A phenylalanine on a helix, set among lysines and glutamates, is the most distinctive residue of this site on a RelE/ParE family toxin from Oenococcus oeni. The binder is an antibody Fv, with its heavy and light chains each numbered sequentially. All structures and binding effects described here are computed, not measured.

Target: MLNFIFPASFNKKWRSLDLNDSDKEDLKYLIANYVKNVPLNDKGQKFPGDVIRKTAGAIKYRYAPSNTNQGKSGSYRIIYFIYSEDGQNVYFLDIYPKNVKENLTDEEENKIKVFIKKFKKELRKRRK

Starting design: VH: QVQLVQSGAEVKKPGASVKVSCKASGYTFTDYWISWVRQAPGQGLEWMGVISGKGLKDYAQKLQGRVTMTTDTSTSTAYMELRSLRSDDTAVYYCARESLFSLDVWGQGTTVTVSS VL: DIQMTQSPSSLSASVGDRVTITCRASEDIKDLLSWYQQKPGKAPKLLIYAAEFLETGVPSRFSGSGSGTDFTLTISSLQPEDFATYYCQQNYGDGTFGQGTKLEIK

Each round mutates the parent, meaning the best design so far, and is compared with it.

## Round 1: light F53N + G93L

Light F53N + G93L lowers predicted affinity. In the parent, light F53 in CDR-L2 lies against target V114, F115 and K118, while light G93 in CDR-L3 only grazes target A8 and K12. The variant has no reliable pose. Polar asparagine may suit that largely nonpolar patch poorly, but the two mutations cannot be separated.

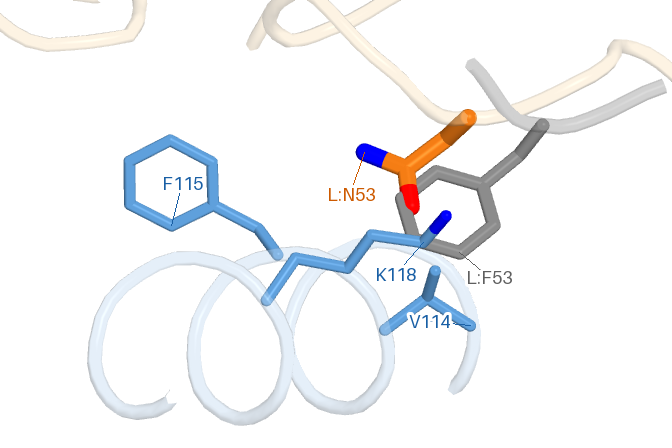
Light F53N beside target V114, F115 and K118, with the old side chain gray, the new one orange and target residues blue. These views use one predicted model apiece and draw its polar contacts as dashes; the text goes by what most predictions agree on, which may be fewer bonds.

## Round 2: heavy F101Y + light Y92I

Modelled binding of the heavy F101Y + light Y92I variant is impaired. Heavy F101 in CDR-H3 originally contacts target K111, I112 and F115, and light Y92 in CDR-L3 touches target P7 and forms a backbone hydrogen bond with A8. With one hydroxyl added and one ring removed, no dependable pose emerges, and either change could be responsible.

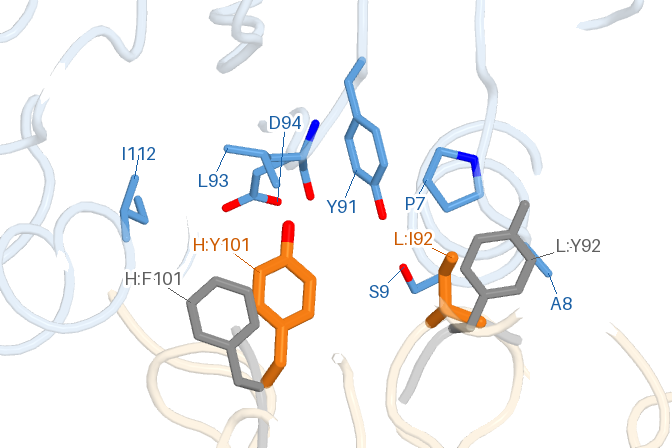
Heavy F101Y + light Y92I laid onto the parent's pose, near target P7, A8, Y91, L93 and I112.

## Round 3: heavy L100S

In a word, the prediction for heavy L100S is worse. This CDR-H3 leucine rests on target D94 and I112, and the serine variant cannot be placed with confidence. The position probably needs nonpolar bulk, which a small polar side chain cannot supply.

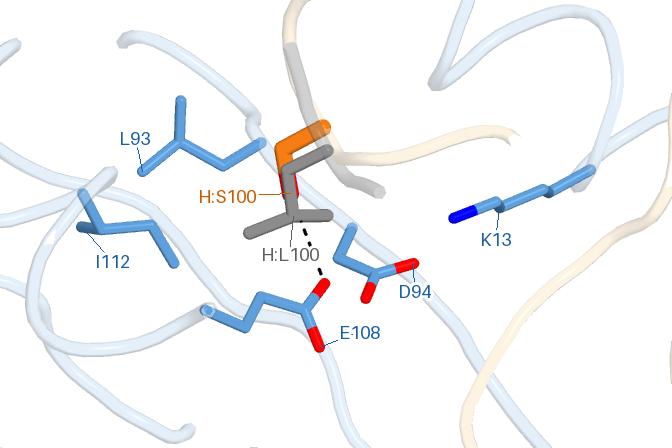
Heavy L100S near target L93, D94, E108 and I112.

## Round 4: heavy R97Y + F101P

Heavy R97Y + F101P impairs computed binding. Both positions lie in CDR-H3: tyrosine cannot keep the salt bridge from heavy R97 to target E107, and proline removes the ring that meets target K111, I112 and F115. The pose becomes uncertain, leaving each mutation's share unknown.

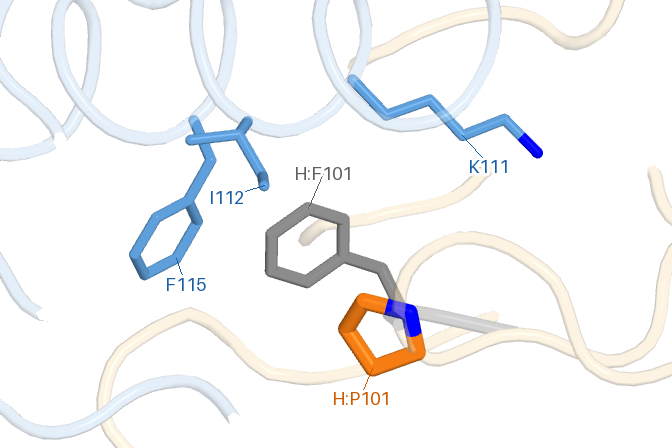
Heavy F101P laid onto the parent's pose, beside target K111, I112 and F115.

## Round 5: light F53I

With light F53I, the predicted verdict is improvement. Isoleucine keeps the contacts with target V114 and K118, though here it loses F115. Nonpolar character without a ring seems sufficient, but the contacts do not explain the gain. This variant becomes the parent.

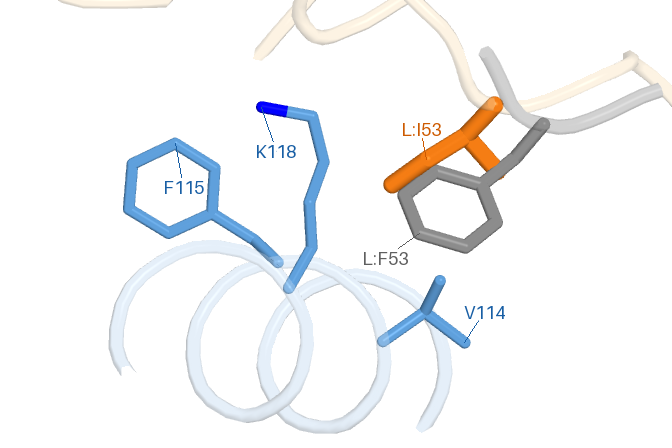
Light F53I beside target V114, F115 and K118.

## Round 6: light E52D

Light E52D raises predicted affinity by a large margin. The CDR-L2 glutamate lies against target K118; the shorter aspartate also forms a salt bridge with it, while remaining near the like-charged target E122. Better placement of the carboxylate plausibly drives the gain.

Elsewhere, heavy L100 reaches target F115, light D31 hydrogen-bonds to target Y91, and light N91 replaces light Y92 in bonding to the backbone of target A8. The mutation is carried forward.

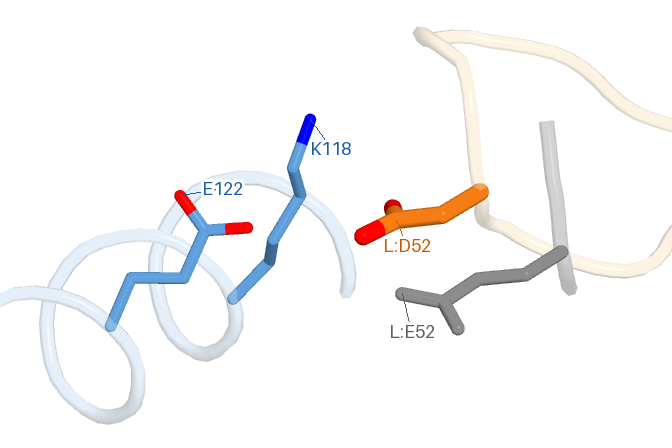
Light E52D with target K118 and E122.

## Round 7: light D31Q

The light D31Q variant is expected to bind less well. In CDR-L1, the aspartate forms another salt bridge to target K118, hydrogen-bonds to Y91 and touches F119. Neutral glutamine retains only the F119 contact, suggesting that the negative charge matters. Light N91 also loses its bonds to the target backbone at A8 and S9, although light Y92 regains its bond to A8.

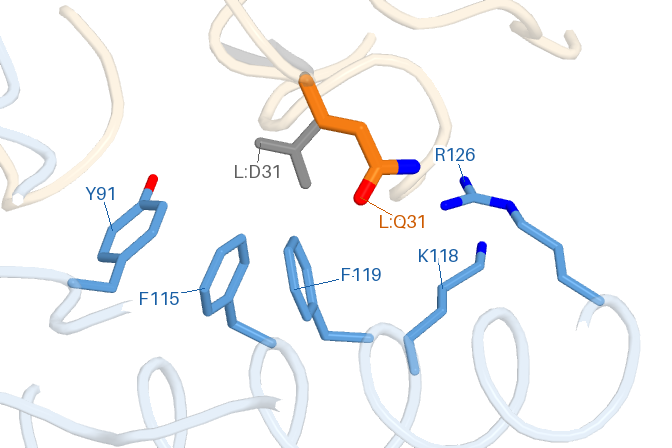
Light D31Q near target Y91, K118 and F119.

## Round 8: heavy D58A + light G93N

Heavy D58A + light G93N is predicted to be better. In CDR-H2, alanine gives up a salt bridge to target R15 and a contact with K12, and sits against R15 and S16. Light N93 makes a backbone-mediated hydrogen bond to target N11, which glycine only brushed.

Heavy W33 now hydrogen-bonds to target S16, heavy L56 touches S16, and heavy Y59 bonds to R15 through its backbone, while light D31 loses its bond to target Y91. A closer fit along this helix may outweigh the losses, though neither mutation can be credited alone. Both enter the parent.

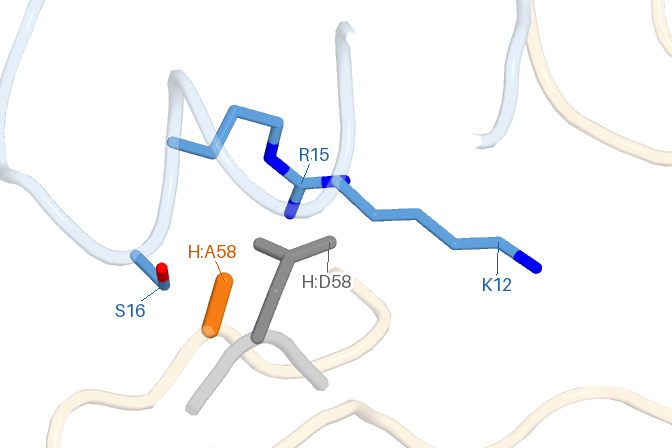
Heavy D58A beside target K12, R15 and S16.

## Round 9: heavy S35W

Heavy S35W greatly impairs modelled binding. The CDR-H1 serine scarcely reaches target K12. Tryptophan presses against that lysine, but heavy E98 loses its packing there, and heavy W33 and L56 lose their hydrogen bond and contact, respectively, with target S16. The large ring may disturb its neighbours.

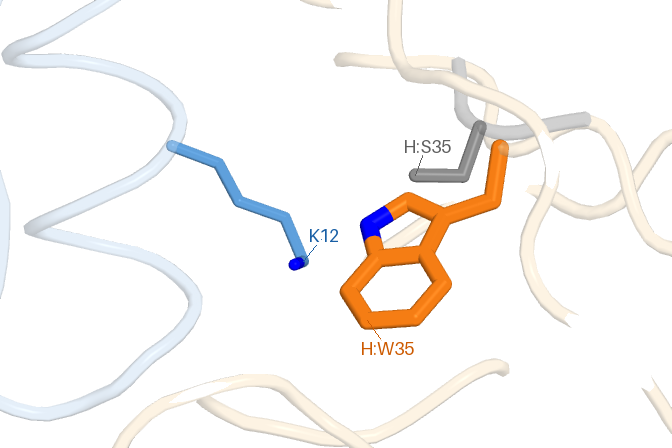
Heavy S35W beside target K12.

## Round 10: light Y92V

For light Y92V, the computed verdict is impairment. In the current parent, the tyrosine rests on target I5, a strand residue. Valine loses that contact and makes a backbone hydrogen bond with target N11 instead; heavy-chain contacts at target K12 and S16 also shift. Valine is probably too short to cover I5.

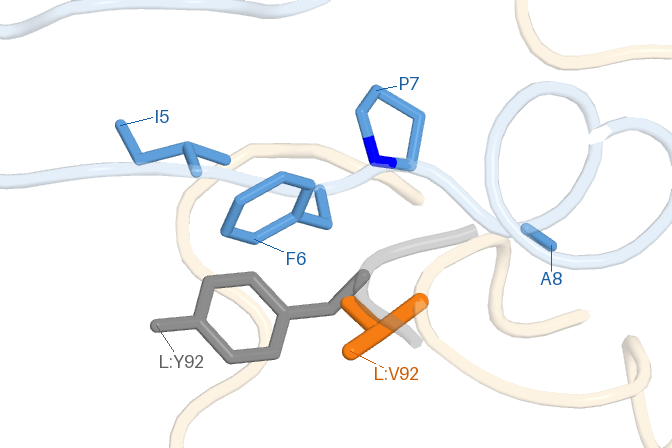
Light Y92V near target I5, F6, P7 and A8.

## Round 11: heavy S99V

Heavy S99V leaves predicted affinity about the same. This CDR-H3 position exchanges a hydrogen bond to target K111 for packing against it, and other hydrogen bonds are both gained and lost. Lysine offers a charged tip and a nonpolar stem, which may accommodate either side chain. The parent keeps serine.

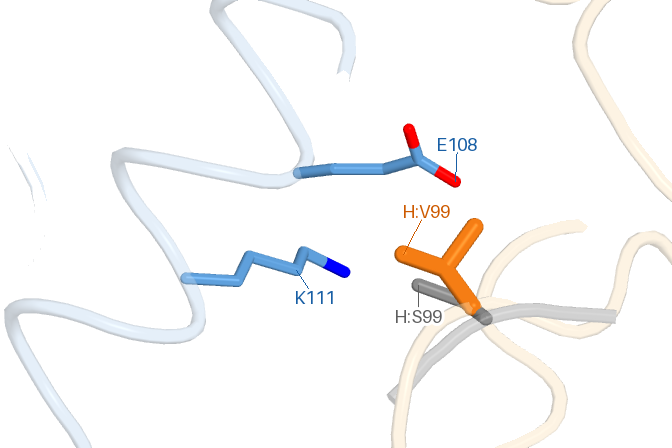
Heavy S99V with target E108 and K111.

## Round 12: light Y92F

Modelled binding of the light Y92F variant is essentially unchanged. Phenylalanine covers target I5 as tyrosine does. Together with the valine result, this suggests that the ring matters and the hydroxyl is dispensable. Tyrosine stays.

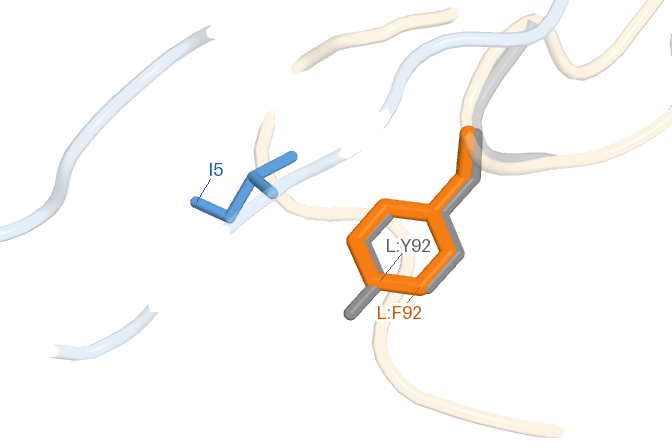
Light Y92F against target I5.

## Round 13: light I53P

The prediction for light I53P is neutral. Isoleucine in this parent touches target V114, F115 and K118, whereas proline keeps only V114. Heavy L100 also shifts from target L93, K111 and F115 toward D94 and E108. A compact nonpolar contact with V114 may be enough here, but the mutation is not retained.

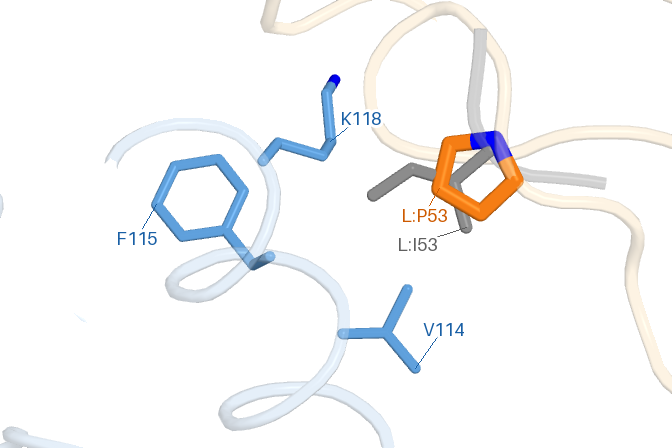
Light I53P beside target V114, F115 and K118.

## Round 14: heavy S35G

Heavy S35G sharply impairs computed binding. Glycine makes no stable target contact, and the heavy W33 bond and L56 contact with target S16 disappear, as does the backbone bond from heavy D31 to target K101. Those losses also accompany the neutral heavy S99V, so they do not explain the drop. Since both tryptophan and glycine fare badly, serine may support the binder's own structure.

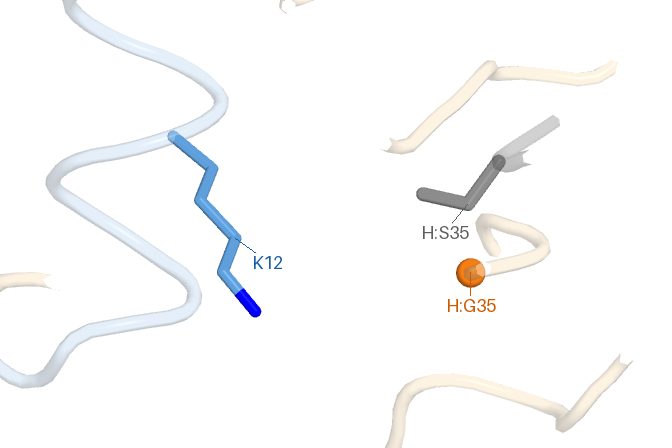
Heavy S35G near target K12.

## Round 15: heavy K57T

With heavy K57T, the expected verdict is no real change. Both side chains at this CDR-H2 position only skim target R15 and S16, so its charge probably matters little. Heavy W33 gains a contact with target V100, while heavy L56 loses one with L17. The parent stands.

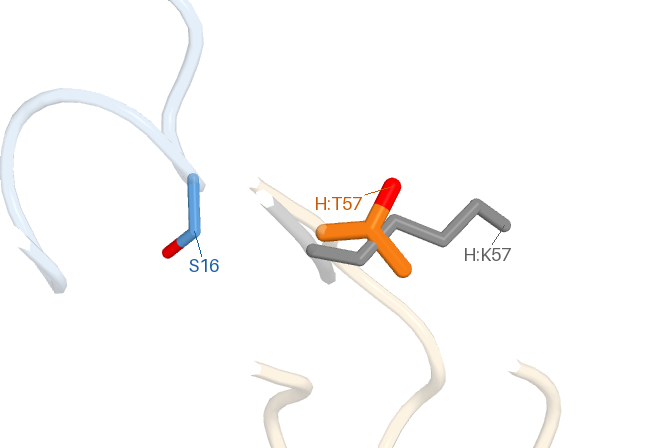
Heavy K57T near target S16.

## Round 16: heavy L56F

Heavy L56F leaves predicted affinity roughly where it is. The CDR-H2 leucine touches target S16 and L17, and phenylalanine extends this to P97 and V100. There appears to be room for a ring, but the wider contact brings no clear advantage, and leucine remains.

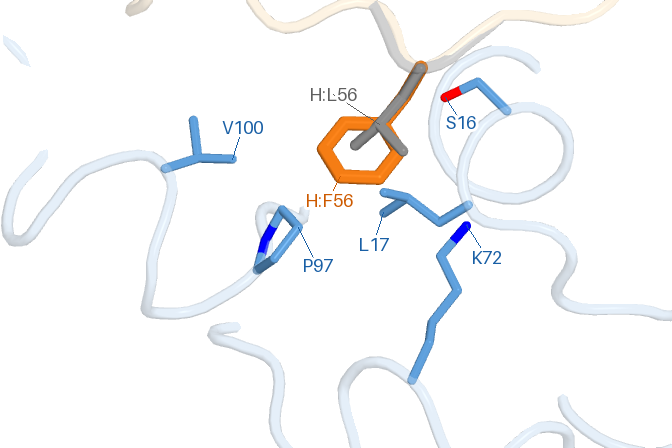
Heavy L56F with target S16, L17, P97 and V100.

## What the target wants

The best design is the round 8 variant, carrying heavy D58A and light E52D + F53I + G93N. It has a confidently modelled interface and is predicted to bind far better than the start.

Final design: VH: QVQLVQSGAEVKKPGASVKVSCKASGYTFTDYWISWVRQAPGQGLEWMGVISGKGLKAYAQKLQGRVTMTTDTSTSTAYMELRSLRSDDTAVYYCARESLFSLDVWGQGTTVTVSS VL: DIQMTQSPSSLSASVGDRVTITCRASEDIKDLLSWYQQKPGKAPKLLIYAADILETGVPSRFSGSGSGTDFTLTISSLQPEDFATYYCQQNYNDGTFGQGTKLEIK

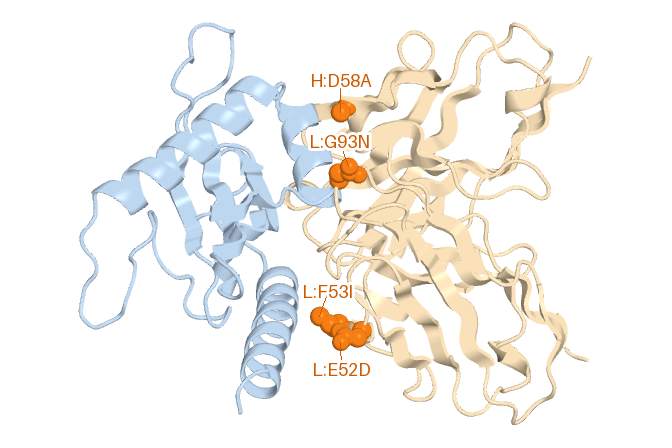
The final complex, with the target pale blue, the binder pale orange and side chains that differ from the start as orange spheres.

The predictions favor a nonpolar centre bordered by complementary charges. Heavy L100 and F101 cover target L93 and F115, light I53 meets target V114, and an aromatic ring at light 92 covers target I5. Aspartates at light 31 and 52 suit target K118. The model also pairs heavy R97 with target E107, heavy E98 with K12, and heavy D104 and light E55 with K111, although none of these bridges is tested alone. Heavy A58 and light N93 are favored as a pair along the helix bearing target N11 and R15.

Heavy 56, 57 and 99 tolerate the substitutions tried. The predictions argue against serine at heavy 100, glutamine at light 31 and valine at light 92, and strongly against tryptophan or glycine in place of heavy S35, despite its minimal contact with the target.